# Editing a minibinder against a ParB/Sulfiredoxin domain

The target's chain begins with a methionine, and that flexible, oily side chain lies right in the binding site. Nearby are a helix bearing exposed valines and a loop carrying an acidic aspartate. The target is a ParB/Sulfiredoxin domain-containing protein from an unclassified Rathayibacter, and the binder is a helical minibinder of 84 residues. All structures and binding effects here are computed, not measured, and may be mistaken.

Target sequence: MVALSDIDDSDSRIVGGQDFGKGYSPQDLEWALNAFVDVVVPTVAAGGTIDDLRARDAAEGRMGTRSYSDTYSGFLDGDAIKLDGVSGSFEVKNGYHRIWVARRMGLDSIPARVNDGG

Starting binder: SVKSSFLLKQYYYLKENKGKISLEKFKKHFTEFLKNKIKNYPENKEEYEKYLKKIKDEEFAKKLQKEALKKYGIFLKFFQKYYQ

Structure prediction before any mutation:
Amino acid sequence: MVALSDIDDSDSRIVGGQDFGKGYSPQDLEWALNAFVDVVVPTVAAGGTIDDLRARDAAEGRMGTRSYSDTYSGFLDGDAIKLDGVSGSFEVKNGYHRIWVARRMGLDSIPARVNDGG
Amino acid sequence: SVKSSFLLKQYYYLKENKGKISLEKFKKHFTEFLKNKIKNYPENKEEYEKYLKKIKDEEFAKKLQKEALKKYGIFLKFFQKYYQ
């Protein structure tokens, strides 16, 4: 978890919902953050895997951008939010849309990975 | 749901306050969160106004606080393991 106040996304071009592409709406990303908290984290914390999330998706009729398996990939796998670590101010490598939505939701922090070398 | 994102917001506060929050401050945080949601998501205003009334019920507020404290424990362990 990284404090949103420590993230410098001032170079972002996002000003509203019109700046979201065809893949994810602001509402889809809000859903995903909630699903991460409610389902993905408790499942993985209990020893579950992405296959358990896929099974739950099937049981609940979930697909695409509002599925637990997609949410897993977006926060715990290669699509996780990535920041460059500089003391006091992190630069965004990816995840501008998720950061924008998190700020609009009134959150104070987000799940993100800090890369300080490489 | 609005409760889910609020519980994530409370994780950050609880981490800074050694896992503690008074019921009074908890209710204030939820109220402020809902007002922000009304401002930024006016299309869902009716839902958020319903929760503004519900948080005045002390039994509802205590149940939500208990859920937040339980989720805090889960989040703390999870984020330490996966996000260092």

The binder meets the target mainly through its first, second and fourth helices. Every edit is made in the binder, and each mutant is compared with the template, the best design up to that point.

## Glutamate 43 to phenylalanine

If you tried glutamate 43 to phenylalanine, what would you anticipate for binding?

Result: a large predicted decline.

The binder's Glu43 sits in a loop and only grazes target Gln27. The mutant cannot be placed reliably on the target. Trading a charge for an oily ring may be costly at the rim of an interface, but so faint a contact does not explain the drop.

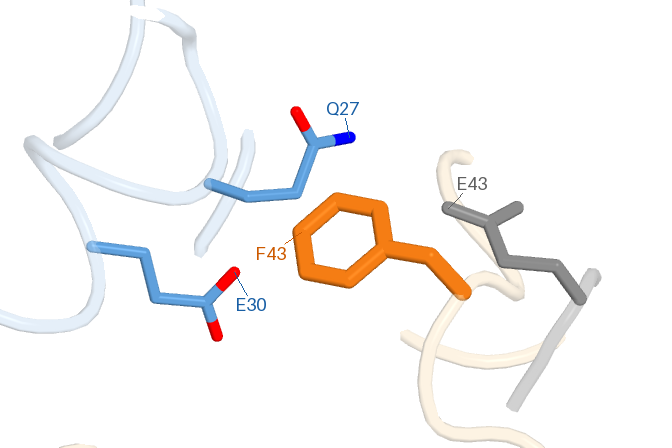
Glutamate 43 to phenylalanine, laid onto the template's pose near target Gln27 and Glu30, with the old side chain gray, the new one orange and target residues blue. Here and below, any dashes link polar atoms that lie close in one sampled model; the text counts only contacts that most of the models share.

## Tyrosine 41 to phenylalanine, phenylalanine 75 to proline

Consider tyrosine 41 to phenylalanine with phenylalanine 75 to proline. Does the pair raise, lower or preserve binding?

Result: it lowers predicted binding.

The binder's loop residue Tyr41 rests against target Glu30, Arg104 and Met105, while its Phe75, in the fourth helix, covers target Val37 and Val41. The mutant's position is uncertain. Proline disrupts helices, making it the likelier culprit, but the lost tyrosine hydroxyl could also matter.

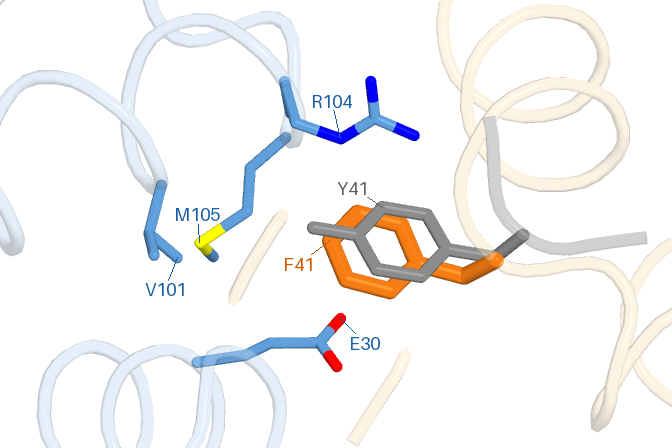
Tyrosine 41 to phenylalanine, with target Glu30, Arg104 and Met105.

## Serine 1 to threonine, serine 5 to proline

With serine 1 to threonine and serine 5 to proline, does the binder hold on as well as before?

Result: no, it is predicted to hold on far less well.

Both serines make backbone hydrogen bonds with target Asn34, and the mutant yields no trustworthy binding arrangement. Proline lacks a backbone NH and may disturb the start of the first helix, though the two edits cannot be separated.

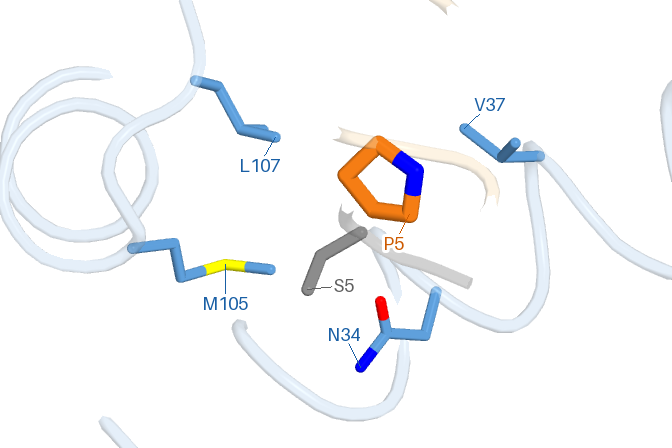
Serine 5 to proline, with target Asn34, Val37, Met105 and Leu107.

## Phenylalanine 75 to isoleucine

Would ordering phenylalanine 75 to isoleucine give me a better binder?

Result: no, a worse one by prediction.

The binder's Phe75 spans target Val37 and Val41, whereas isoleucine reaches only Val37. Contacts along the first helix also reshuffle. Both side chains are hydrophobic, so the valines probably call for the breadth of a ring.

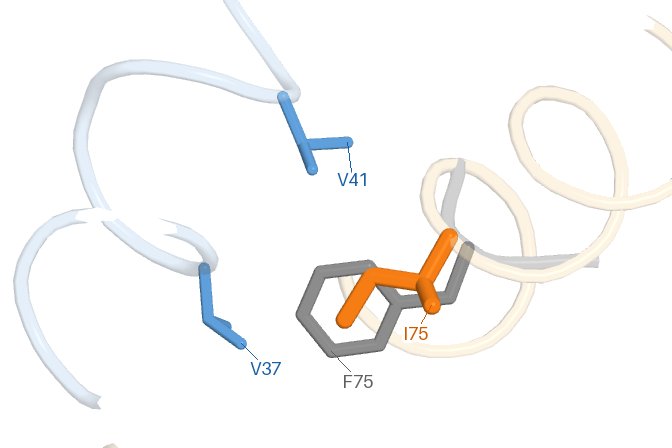
Phenylalanine 75 to isoleucine, with target Val37 and Val41.

## Phenylalanine 75 to tryptophan, tyrosine 82 to asparagine

Is phenylalanine 75 to tryptophan, together with tyrosine 82 to asparagine, expected to enhance or reduce affinity?

Result: it is expected to enhance it, and this mutant becomes the template.

Trp75 still covers target Val37 and Val41 and adds a hydrogen bond to the Val37 backbone, something tryptophan's ring NH can offer and phenylalanine's ring cannot. Position 82, late in the same helix, trades contact with target Val44 for a backbone hydrogen bond to target Arg113. The new bonds may outweigh the losses, which include the serines' backbone bonds to target Asn34. Neither edit can be credited alone.

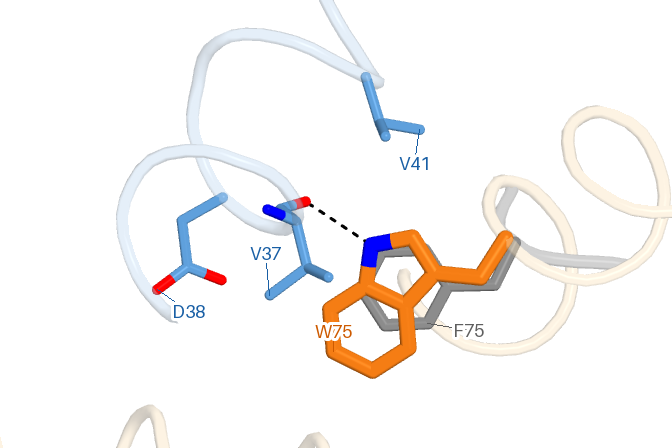
Phenylalanine 75 to tryptophan, with target Val37, Asp38 and Val41.

## Phenylalanine 78 to tyrosine

Would phenylalanine 78 to tyrosine be a step backward?

Result: yes, predicted binding worsens sharply.

The binder's Phe78, in the fourth helix, nestles among target Val41, Val44, Ala45 and Leu76. With tyrosine, no dependable complex emerges. These nonpolar side chains offer a hydroxyl no partner, so burying one here probably costs its bonds to water and may crowd the patch too.

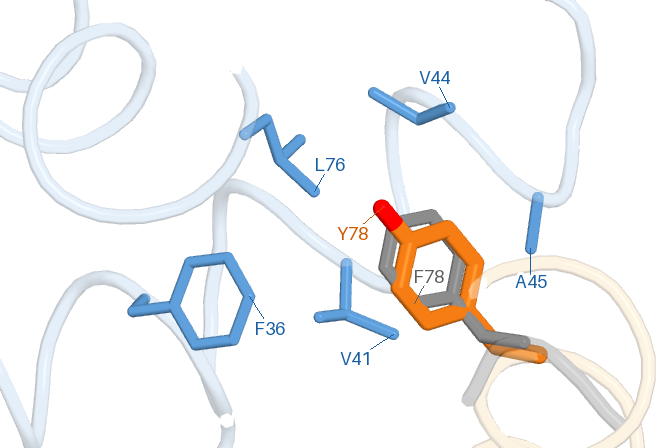
Phenylalanine 78 to tyrosine, with target Phe36, Val41, Val44, Ala45 and Leu76.

## Lysine 71 to leucine

What would you anticipate from lysine 71 to leucine?

Result: a steep decline in modelled binding.

The binder's Lys71 forms a salt bridge from the fourth helix to target Asp38, and the mutant's placement is unresolved. Leucine cannot pair with a carboxylate, and it may shield the aspartate from water while giving nothing back.

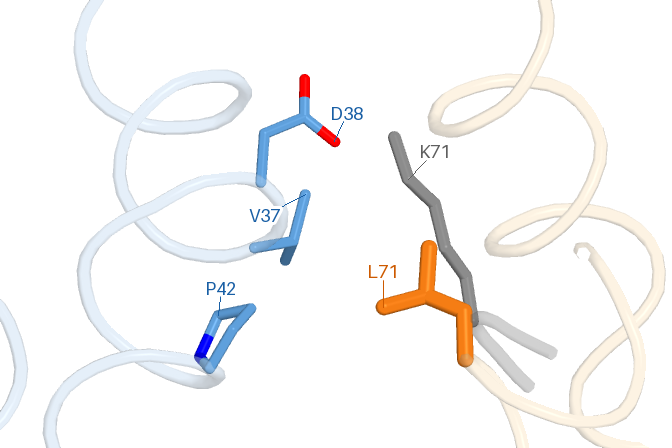
Lysine 71 to leucine, with target Val37, Asp38 and Pro42.

## Leucine 8 to phenylalanine, tyrosine 12 to tryptophan

Consider leucine 8 to phenylalanine with tyrosine 12 to tryptophan. Does binding rise, fall or hold?

Result: it is predicted to rise, and both edits join the template.

These positions lie a turn apart on the first helix. Phe8 keeps leucine's contacts with target Leu33, Val37 and Leu107, and Trp12 keeps tyrosine's with target Ala3, Asp108 and Ser109. Both now also reach target Met1, and the binder's Phe79 picks up target Val41. Methionine's sulfur sits well against aromatic rings, so enclosing it plausibly helps, although each edit's share is unknown.

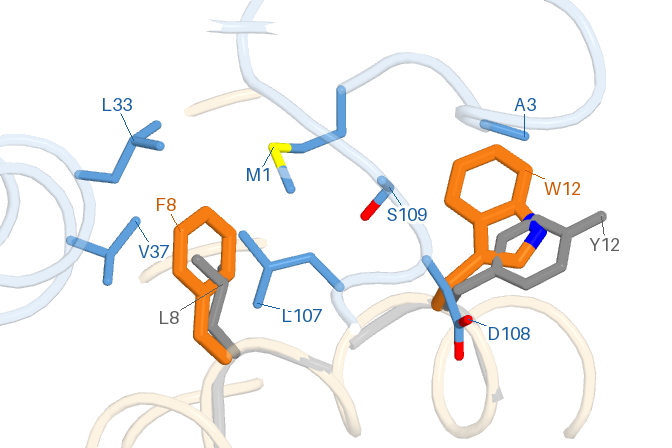
Leucine 8 to phenylalanine and tyrosine 12 to tryptophan, with target Met1, Ala3, Leu33, Val37, Leu107, Asp108 and Ser109.

## Serine 5 to tyrosine

Does the serine 5 to tyrosine mutant hold on as well as the template?

Result: no, its predicted grip is far weaker.

In this template the binder's Ser5 hydrogen bonds to target Asn34. With tyrosine there, the binder finds no convincing position. A small polar side chain probably suits this close approach better than a long ring.

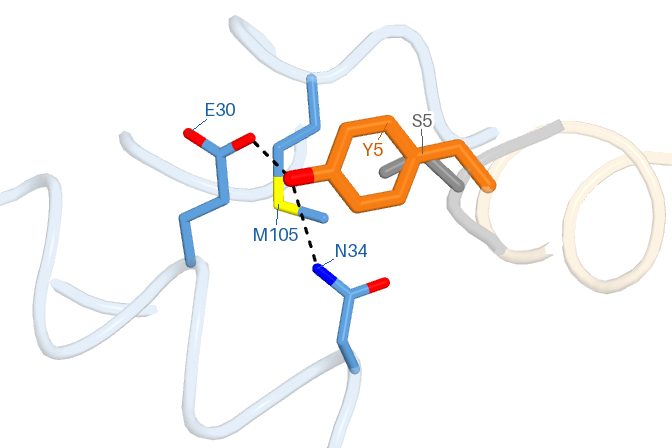
Serine 5 to tyrosine, with target Glu30, Asn34 and Met105.

## Phenylalanine 8 to methionine

Would ordering phenylalanine 8 to methionine get me a better binder?

Result: no, the prediction is a worse one.

Met8 keeps target Leu33, Val37 and Leu107 and adds Asn34, but loses the target's Met1. The binder's Phe79 also slips off target Val41. Leucine at position 8 missed Met1 in the previous template too, suggesting that a ring bridges this patch better than an aliphatic chain.

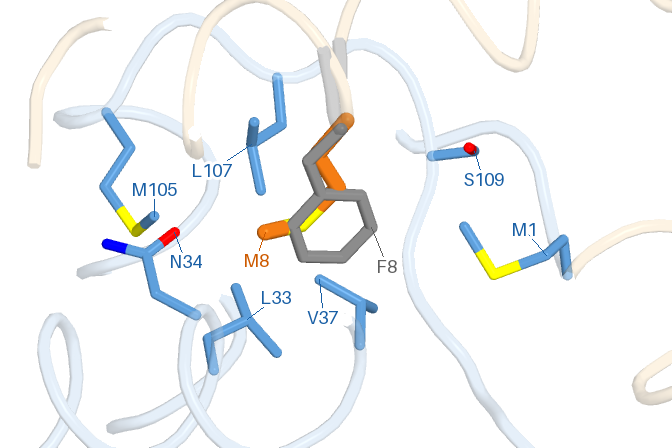
Phenylalanine 8 to methionine, with target Met1, Leu33, Asn34, Val37 and Leu107.

## Phenylalanine 33 to leucine

Should we expect phenylalanine 33 to leucine to enhance or reduce affinity?

Result: it is expected to reduce it.

Either side chain, on the second helix, touches target Gly106. The losses appear elsewhere: the binder's Phe8 leaves target Leu33, and its Lys9 leaves target Leu107. The larger ring may help brace the first helix against the target.

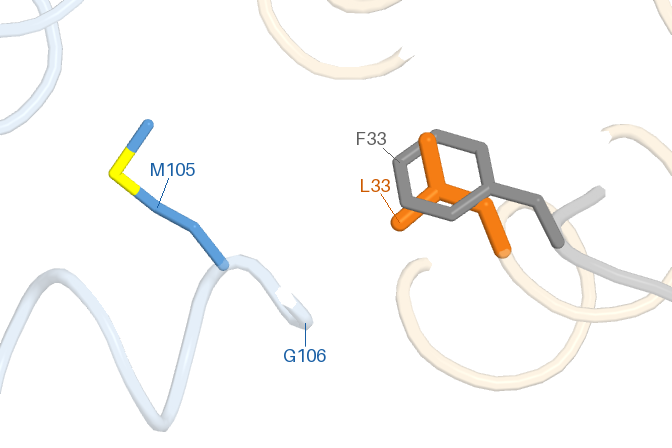
Phenylalanine 33 to leucine, with target Met105 and Gly106.

## Isoleucine 74 to valine

Would isoleucine 74 to valine set the binder back?

Result: no, the prediction is more like standing still, so the template stays.

From the fourth helix, Ile74 only brushes target Val41, Pro42 and Ala45, and valine brushes just Ala45. Trimming a carbon at so peripheral a position seems to cost little.

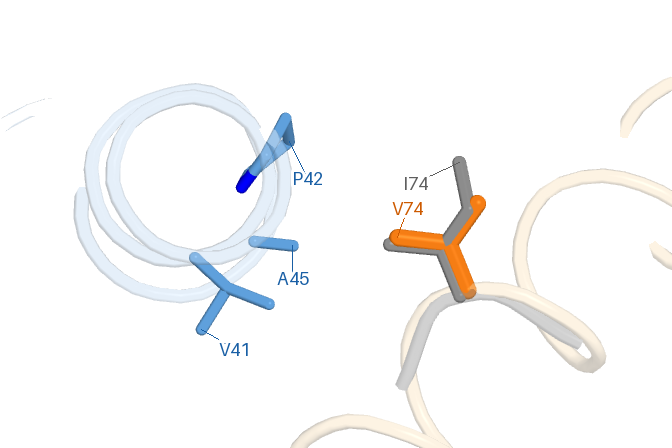
Isoleucine 74 to valine, with target Val41, Pro42 and Ala45.

## Lysine 37 to alanine

If you tried lysine 37 to alanine, what would you anticipate?

Result: a predicted improvement, which is carried forward.

The binder's Lys37, on the second helix, formed a salt bridge with target Glu30 in the starting design, but by now only skims Glu30 and Met105. Alanine makes no lasting contact. Elsewhere, the binder's Tyr41 regains target Arg104 and its Ser1 regains target Asn34, while its Phe8 loses target Leu33. Alanine favors helices, and removing an underused lysine near the positive target arginine may let this edge settle.

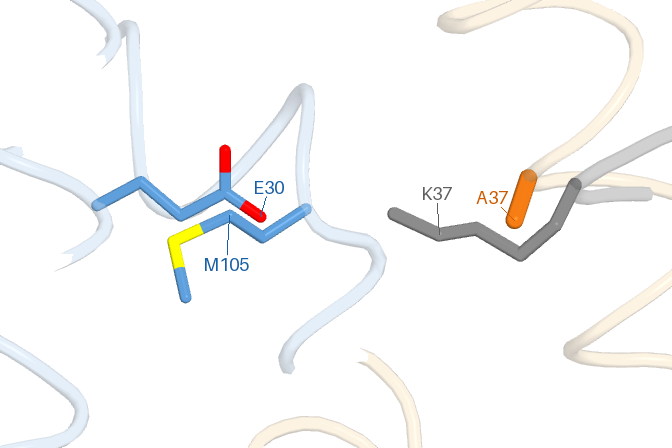
Lysine 37 to alanine, with target Glu30 and Met105.

## Lysine 9 to histidine

Consider lysine 9 to histidine. Does it raise, lower or preserve binding?

Result: it lowers computed binding.

Like lysine, this first-helix histidine hydrogen bonds to the backbone of target Gly106 and lies against target Leu107 and Asp108. However, the salt bridge to Asp108 disappears, as does the bond from the binder's Ser1 to target Asn34. Histidine is shorter and mostly uncharged at neutral pH, so the lost charge pair is the likely cause.

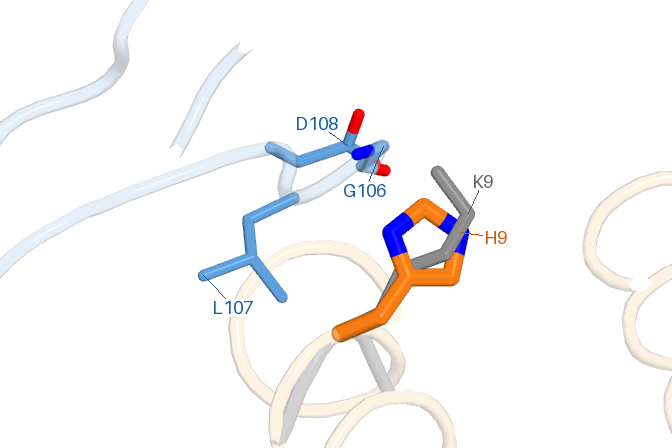
Lysine 9 to histidine, with target Gly106, Leu107 and Asp108.

## Glutamine 80 to glutamate

Does the glutamine 80 to glutamate mutant hold on as well as before?

Result: yes, about as well in the prediction, and the template is unchanged.

Neither side chain at this fourth-helix position keeps in touch with the target, so the added charge presumably just meets water.

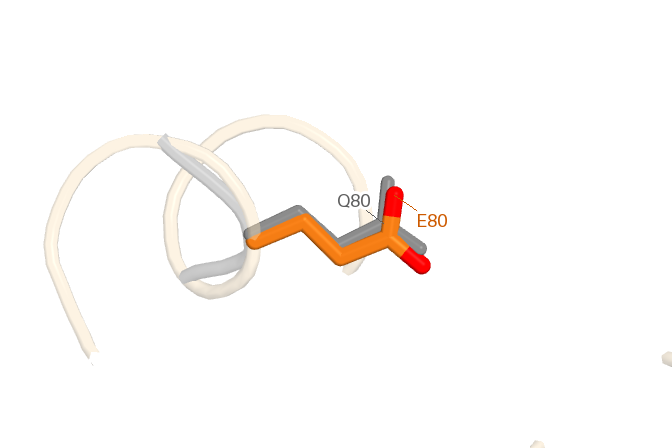
Glutamine 80 to glutamate, with no target residue close enough to draw.

## Phenylalanine 79 to leucine

Would ordering phenylalanine 79 to leucine give me a better binder?

Result: no, a much worse one by prediction.

The binder's Phe79 reaches from the fourth helix to target Met1, Phe36 and Val41. Leucine retains only Met1. The smaller side chain probably leaves a gap in the hydrophobic middle of the interface and gives up the ring-to-ring contact with target Phe36.

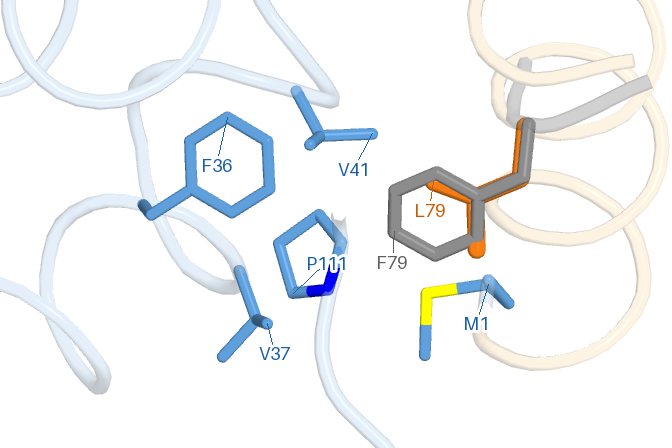
Phenylalanine 79 to leucine, with target Met1, Phe36, Val37, Val41 and Pro111.

## Glutamine 10 to glutamate

Is glutamine 10 to glutamate expected to enhance or reduce affinity?

Result: it is expected to enhance it, and the edit enters the template.

Neither residue engages the target from this first-helix position. The binder's Phe8 recovers target Leu33, its Lys9 swaps a hydrogen bond with target Gly106 for simple contact, and its Ser1 releases target Asn34. These shifts do not clearly explain the gain. Glutamate might steady the lysine-rich binder's own fold.

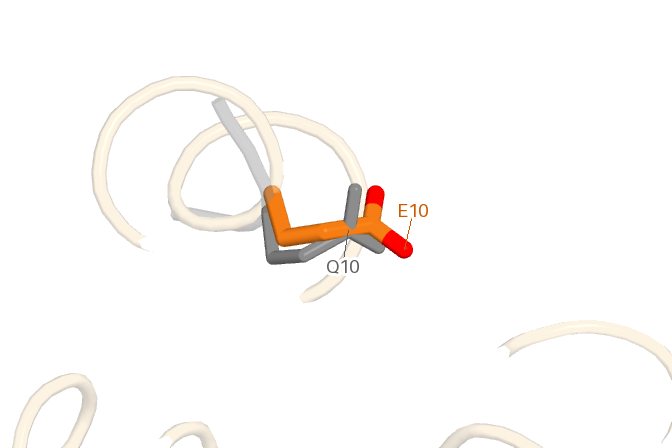
Glutamine 10 to glutamate, with no target residue close enough to draw.

## Serine 5 to tyrosine, alongside Glu10 and Ala37

Would serine 5 to tyrosine be a step backward on this template?

Result: yes, predicted binding worsens, though less severely than before.

This time the mutant can be placed. Tyr5 leans against target Asn34 and Met105, but serine's hydrogen bond to Asn34 is gone. The binder's Phe8, Lys9 and Phe33 lose target Leu33, Gly106 and Met105, respectively. The ring seems to win its own contacts at its neighbors' expense.

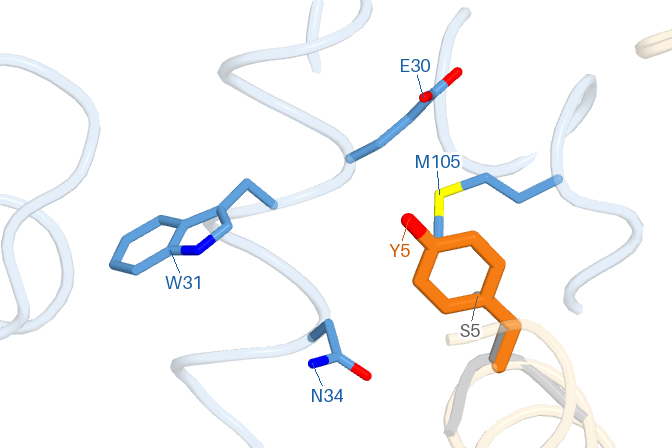
Serine 5 to tyrosine, with target Glu30, Trp31, Asn34 and Met105.

## The final design

The best design is the glutamine 10 to glutamate mutant, which carries Phe8, Glu10, Trp12, Ala37, Trp75 and Asn82. It is predicted to bind far better than the starting design, with a confidently modelled interface.

Final binder: SVKSSFLFKEYWYLKENKGKISLEKFKKHFTEFLKNAIKNYPENKEEYEKYLKKIKDEEFAKKLQKEALKKYGIWLKFFQKNYQ

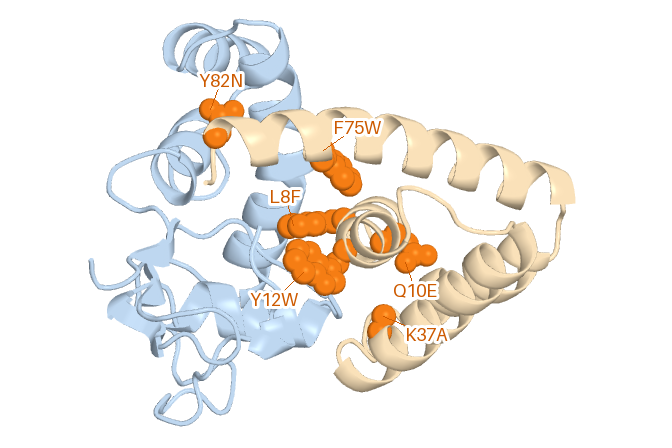
The final complex, with the target pale blue, the binder pale orange and side chains that differ from the start as orange spheres.

## What this target wants

The predictions favor an aromatic center. The binder's Phe8, Tyr11, Trp12 and Phe79 gather around target Met1, while its Trp75 and Phe78 cover the valine-rich target helix. The binder's Phe33 lies against target Met105 and Gly106, and its Tyr83, never edited, sits among target Phe36, Leu76 and Pro111. Trp12, Trp75 and Asn82 arrived only in paired edits, so their individual worth is uncertain.

Around that center, the predictions favor lysines at binder positions 9 and 71 for target Asp108 and Asp38, and a small polar serine at 5 for target Asn34. Alanine at 37 and glutamate at 10 appear to help indirectly, while positions 74 and 80 tolerate conservative swaps.

They argue against replacing the rings at binder positions 8, 33, 75 or 79 with aliphatic side chains, adding a hydroxyl at 78, putting a bulky ring at 5 or 43, or giving up either lysine's salt bridge. Both mutants with a proline in a contact helix also fare poorly, although each carries a second edit.